# Side-chain choices in a minibinder for Metal binding Ada-like protein

The target is Metal binding Ada-like protein.

Target sequence: MGNRGVLHDDTGRIVRNSQVRRWITCEVEFRGRRREVMAPGRYTELFFLDEAVAFAAGHRPCAECRHGDYREFRRLWPGTGRRADEIDRELARERGRATETVDPPAGAFVALDDECWLVTGDRLARWTPSGYADRLPVPSSAVAMLTPPSTAAVLAAGYRPRLHPTSA

Starting binder sequence: SILAEMSATIEDLKKVKDADIRKKMIKDFRKKVEANPKDKFKQNFKVILDMLEEWNKQAKKGNPAAVIYLVFAFGFLDELEDQ

Predicted structure:
Amino acid sequence: MGNRGVLHDDTGRIVRNSQVRRWITCEVEFRGRRREVMAPGRYTELFFLDEAVAFAAGHRPCAECRHGDYREFRRLWPGTGRRADEIDRELARERGRATETVDPPAGAFVALDDECWLVTGDRLARWTPSGYADRLPVPSSAVAMLTPPSTAAVLAAGYRPRLHPTSA
Amino acid sequence: SILAEMSATIEDLKKVKDADIRKKMIKDFRKKVEANPKDKFKQNFKVILDMLEEWNKQAKKGNPAAVIYLVFAFGFLDELEDQ
């Protein structure tokens, strides 16, 4: 079928607004196997420092690889439609946008000074490829939140994303 | 190596404020990748360059979310450096 062939036709190409709407996260290593990010037919699961970054990019927990986390994410999902395809459709609509937000929840990402920052509680931690650096206080004014609003609602409801150790 | 040059180029792009200058830098690096068709990471570099191009386009439009594409490009690069 042609839609699955889109990933195969463009090996190694990141699918943005193409024929694939499903962006999920799986474990980086599973039973000693590394996942190949650039292989045809694979989900984009190995690019991210941690789950908070993956969430900001519009991904959600994989129902197969991370069943328990997926169930919790779904349980806390704010929409009335909680099937995987309904969640994926809403995430596809929300990602790639910024939302002006006051007091973004812990685990959300915000854009500030052309950098990405993780909200760790009362601080912002600047994302780098190798970990979180620098700290700033969370502004009391509105900030440009990168995390999809529905996912931010999941975080606010208590979902605790898997974070890189340097977030502490 | 082309991998090391990619890393340096991304750091340089972050320092340049003019989107048209950044566009030329990305275009010039793409030519370098195309001139080395046997590099084992050729297709990976094309993906990274596509992300940088998108970053630049969205940044030029003033989209605050543009920076996430730069995060993608670094993530792809970091994965290659682990190989």

All structures and binding effects described here are computed predictions, not measurements.

## Trial 1: D50Y

The starting binder is the first baseline, the best design so far against which a mutation is judged. Its D50, on helix 3, only grazes target R13 and R16. When D50Y is introduced, predicted binding is greatly weakened.

The variant has no reliable modelled position on the target. The aspartate may offer a useful negative charge near the two arginines, or the tyrosine ring may be too large for the space. The baseline keeps D50.

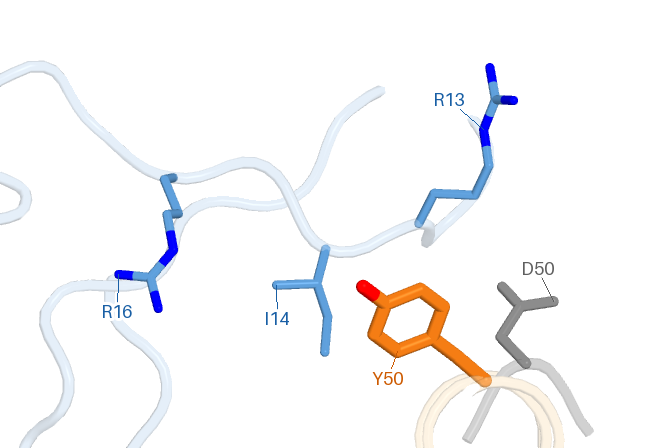
Binder mutation D50Y, with the old side chain in gray, the new one in orange, and target R13, I14 and R16 in blue. Each close-up shows one of several predicted models, with close polar atoms joined by dashes; the description keeps to bonds found in a majority of the models.

## Trial 2: A65S

Binder A65, on helix 4, rests against target R97, and serine adds a hydroxyl to its small side chain. For A65S, predicted binding is much lower.

No convincing complex emerges. A hydroxyl in a snug contact may lose its water without finding a hydrogen-bond partner, and serine also favors a helix less than alanine does. A65 stays.

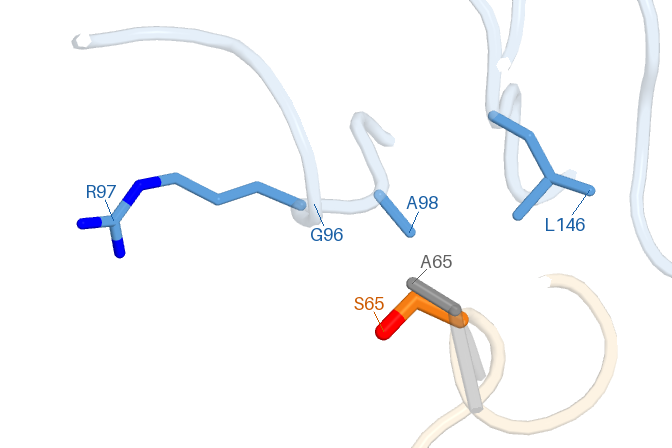
Binder mutation A65S with target G96, R97, A98 and L146.

## Trial 3: N63H

Binder N63 lies in a loop, in faint contact with target G96. With N63H, the binder is predicted to grip the target far worse.

The histidine variant cannot be placed with confidence. Glycine leaves its backbone accessible to a small amide such as asparagine, and a bulkier imidazole ring may fit poorly there. N63 is retained.

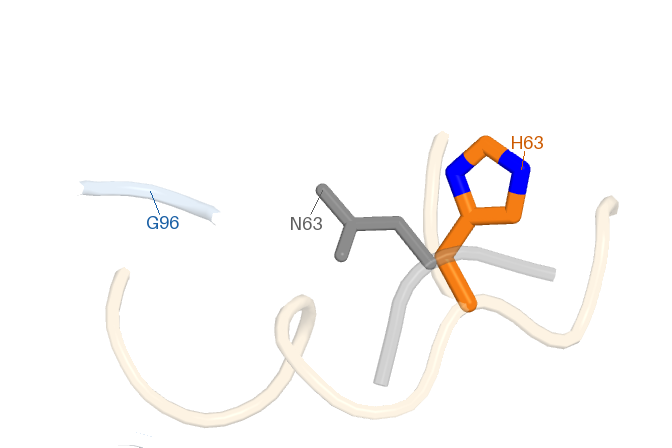
Binder mutation N63H with target G96.

## Trial 4: V67K

Binder V67, on helix 4, lies against E115 and C116 in a target strand. The V67K variant is expected to lose affinity for the target.

Its bound arrangement is uncertain. Although lysine could in principle pair with target E115, the result suggests that this site prefers a compact nonpolar group to a long, charged one. The baseline is unchanged.

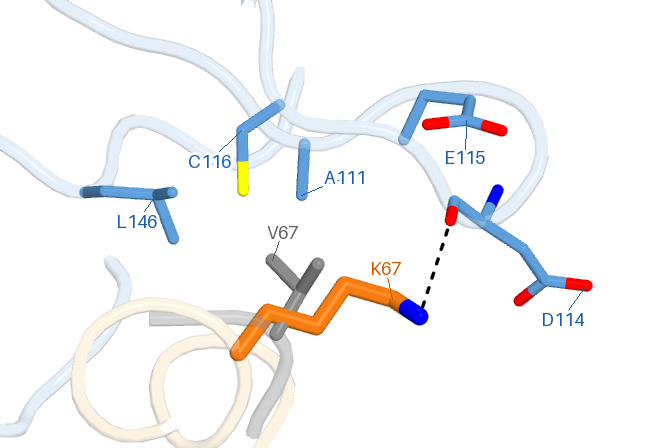
Binder mutation V67K with target A111, D114, E115, C116 and L146.

## Trial 5: V47S

Binder V47, on helix 3, contacts target G12, R13 and I14. The V47S variant shows essentially unchanged predicted binding.

Serine gives up those contacts and just brushes target T44, while binder D78 gains a salt bridge to target R33. Either the valine contacts contribute little or the new ion pair offsets their loss. The mutation is not carried forward.

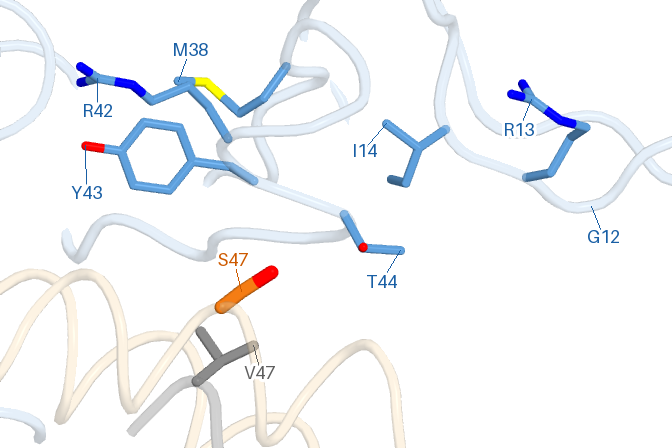
Binder mutation V47S with target G12, R13, I14, M38, R42, Y43 and T44.

## Trial 6: V71R

Binder V71, one helical turn beyond V67, sits against target C116 and W127. When V71R is introduced into the baseline, predicted binding is sharply weakened.

There is no dependable structure from which to read new contacts. Cysteine and tryptophan present a largely nonpolar surface, where a large, charged arginine is probably hard to accommodate. V71 remains.

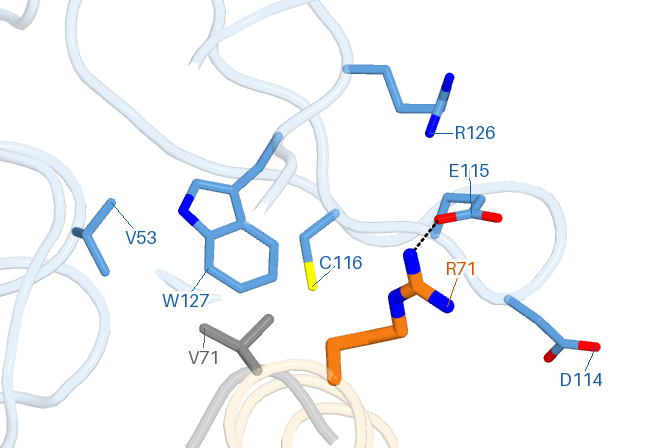
Binder mutation V71R with target V53, D114, E115, C116, R126 and W127.

## Trial 7: D78Y

Binder D78, farther along helix 4, scarcely reaches target P129. For D78Y, predicted binding is higher.

The tyrosine settles against both P129 and S130 in a target loop. Aromatic rings pair well with proline rings, so a broad contact with this loop probably explains the advantage over a short carboxylate. D78Y enters the baseline.

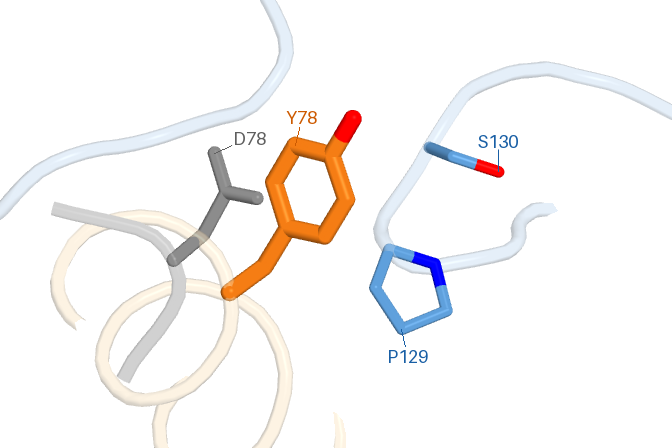
Binder mutation D78Y with target P129 and S130.

## Trial 8: D82Q

Binder D82, near the end of helix 4, forms a salt bridge with target R31. With D82Q, the binder is predicted to grip the target better.

Glutamine makes no lasting contact with the target, so the contacts do not explain the gain. Exposed salt bridges are often worth little, and glutamine may support the helix better than aspartate. D82Q is carried forward alongside D78Y.

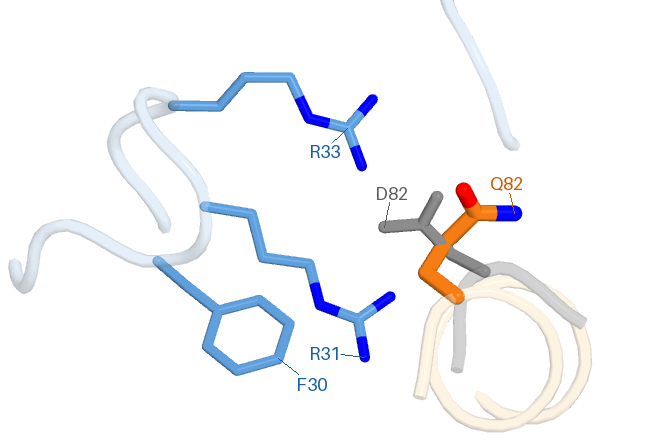
Binder mutation D82Q with target F30, R31 and R33.

## Trial 9: F74E

Binder F74, on helix 4, lays its ring against target W127 and P129. The F74E variant is expected to gain affinity for the target.

Glutamate keeps the contact with W127 and loses the one with P129, and the binder shifts on the target. Removing the rigid ring may let the helix seat more comfortably, which need not imply any benefit from the charge. F74E joins the baseline.

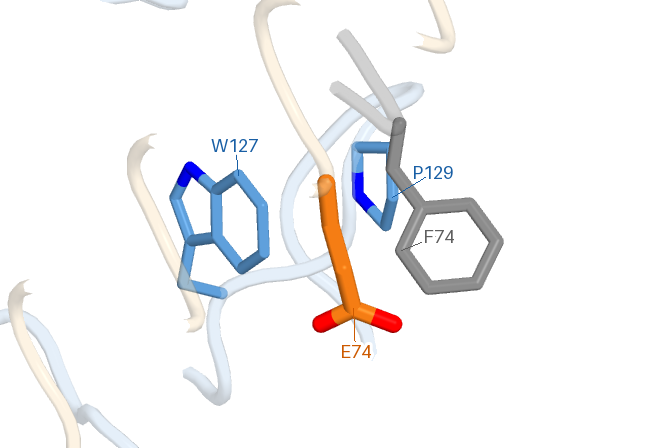
Binder mutation F74E with target W127 and P129.

## Trial 10: F72Q and F76I

Two residues on helix 4 change together. In the baseline, binder F72 contacts target F48 and A57, while binder F76 contacts target L46, F47 and F48. The variant with F72Q and F76I shows better predicted binding.

Q72 keeps both partners, whereas I76 touches only F47. The binder moves, and its I68 leaves target L146 for A56 and A57. Smaller side chains may allow a better fit against this target helix, but neither mutation can be credited alone. Both are carried forward.

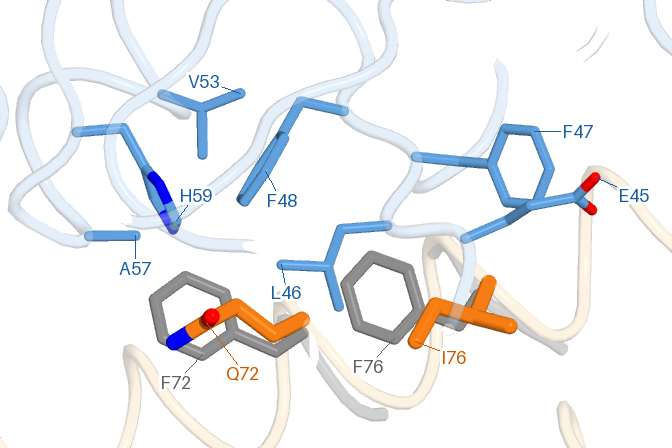
Binder mutations F72Q and F76I with target E45, L46, F47, F48, V53, A57 and H59.

## Trial 11: V71F

Binder V71 still touches target C116 and W127, and phenylalanine adds bulk without charge. When V71F is introduced into the baseline, predicted binding is weakened.

The ring keeps both partners and also reaches target E115, but the binder is displaced. Its I76 gains target L46, while its A65, I68 and Q72 lose target A98, A56 and A57, respectively. Together with V71R, this suggests that a large residue here disrupts the fit along the helix. V71 stays.

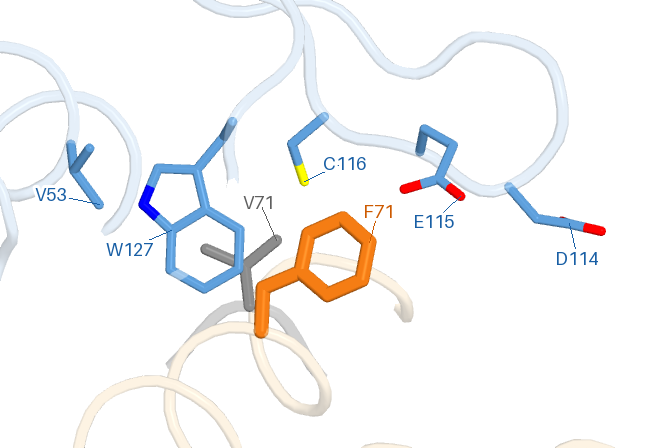
Binder mutation V71F with target V53, D114, E115, C116 and W127.

## Trial 12: V67F and Y78D

Binder V67 now contacts target D114, E115 and C116, and binder Y78 covers target P129 and S130. For V67F combined with Y78D, predicted binding is lower.

F67 loses E115, and D78 retains only P129. As the binder repositions, its P64 gains target A144, its A65 trades target A98 for G96, and its I76 gains target L46. Reversing the mutation of trial 7 probably contributes to the loss, so the effect of V67F alone is unresolved. Neither mutation is kept.

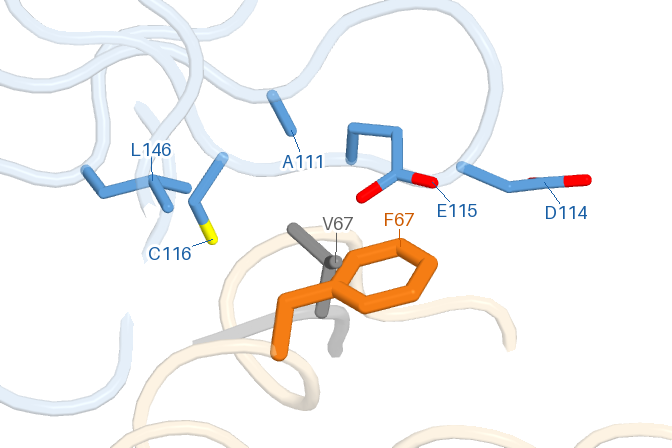
Binder mutation V67F with target A111, D114, E115, C116 and L146.

## Trial 13: E79A

Binder E79, on helix 4, leans on target F47. With E79A, the binder is predicted to grip the target about the same.

Alanine still touches F47, and in the shifted complex binder I76 picks up target L46. The carboxylate appears dispensable, perhaps because carbon atoms near the backbone supply enough contact with the ring. The baseline retains E79.

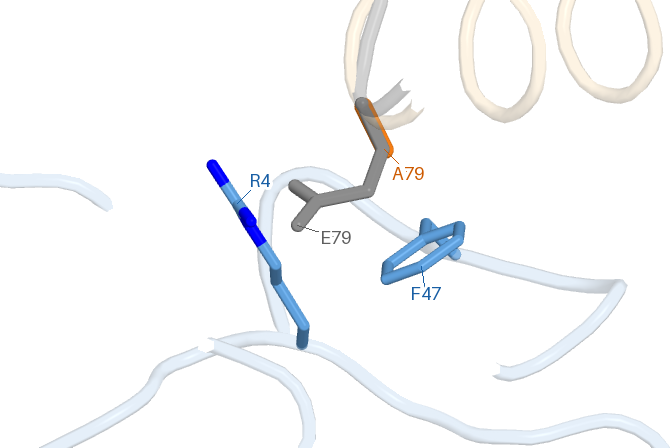
Binder mutation E79A with target R4 and F47, the old binder superimposed on the new pose.

## Trial 14: V71A

Alanine trims two methyl groups from binder V71, the neighbor of target C116 and W127. The V71A variant is expected to roughly keep the affinity of the baseline.

A71 touches only W127. The binder adjusts its position, and its V67 exchanges target E115 for L146. Across the three substitutions, position 71 seems to tolerate a loss of volume more readily than a gain. V71 is kept.

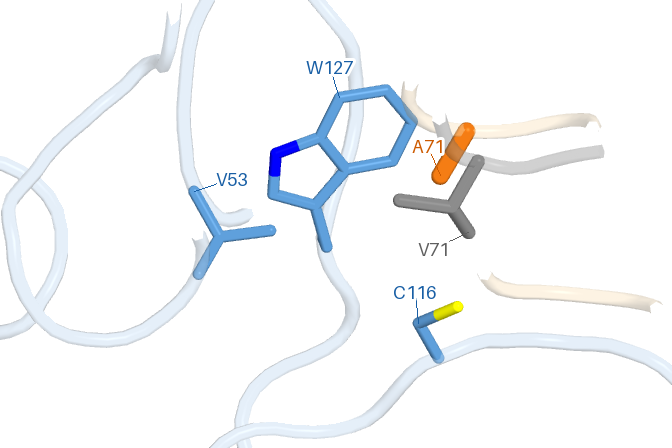
Binder mutation V71A with target V53, C116 and W127.

## Trial 15: E74M

Binder E74 rests on target W127, and methionine offers a similarly flexible chain without the charge. The E74M variant shows essentially unchanged predicted binding.

Methionine touches target W127 and P129, and binder M51 and I76 both gain target L46, yet these extra contacts bring no clear advantage. This supports the inference that trial 9 owes more to removing the ring than to adding a charge. E74 remains.

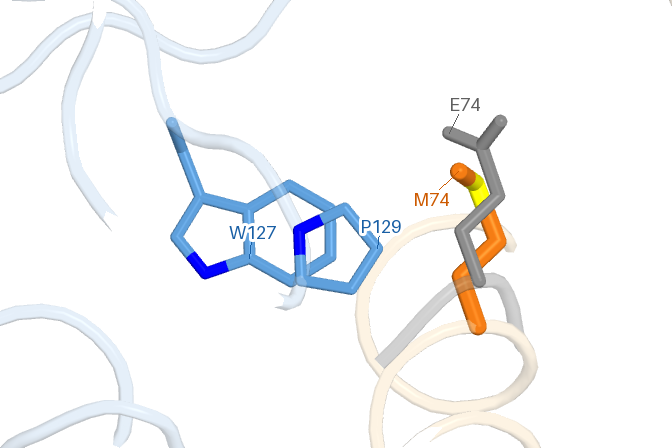
Binder mutation E74M with target W127 and P129.

## Trial 16: Y69H

Binder Y69, on helix 4, makes only glancing contact with target G96. When Y69H is introduced into the baseline, predicted binding is left essentially unchanged.

The binder shifts, and histidine has no persistent target partner. The position is probably peripheral enough for either ring to serve. The mutation is not adopted.

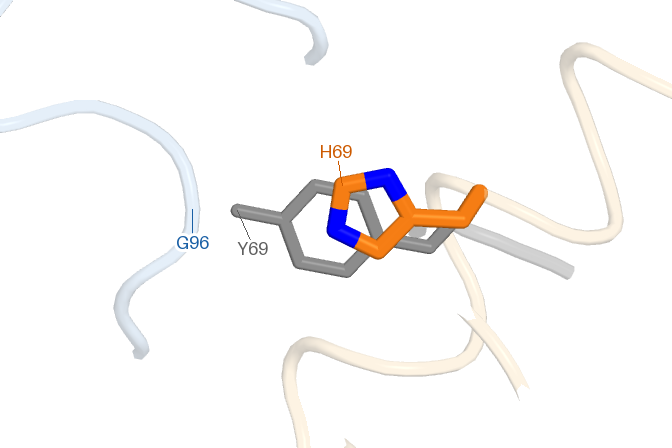
Binder mutation Y69H with target G96.

## The resulting design

The best design overall is the baseline established in trial 10, which carries F72Q, F74E, F76I, D78Y and D82Q, all on helix 4. Its predicted binding is far better than that of the starting binder, and its interface is modelled with confidence.

Final binder sequence: SILAEMSATIEDLKKVKDADIRKKMIKDFRKKVEANPKDKFKQNFKVILDMLEEWNKQAKKGNPAAVIYLVQAEGILYELEQQ

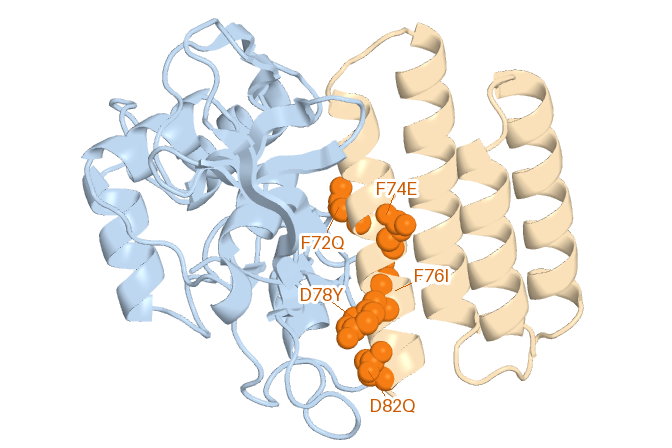
The whole final complex, with the target in pale blue, the binder in pale orange, and side chains that differ from the start as orange spheres.

## What this target wants from a binder

The predictions favor an interface carried by binder helix 4 and the loop before it, beginning with compact side chains. Binder N63 hydrogen-bonds to the backbone of target G96, while binder P64 and A65 fit against the target loop at R97 and A98. Binder V67 meets target D114 through C116, binder I68 meets target A56 and A57, and valine or alanine at binder position 71 meets target W127. Histidine at 63, serine at 65, lysine at 67, and arginine or phenylalanine at 71 are all disfavored.

Farther along the helix, the predictions favor slimmer residues over phenylalanine. Binder Q72 and I76, tested only as a pair, suit the target surface at F47, F48 and A57, and a flexible glutamate or methionine at 74 suits target W127. An aromatic ring is preferred at binder position 78, where tyrosine covers target P129 and S130. Position 79 accepts glutamate or alanine, and at 82 glutamine is favored over a salt-bridging aspartate.

On helix 3, binder Q43 and V47 meet target T44. Serine is tolerated at 47, but the predictions weigh heavily against tyrosine in place of D50, despite that aspartate's faint contact with the target.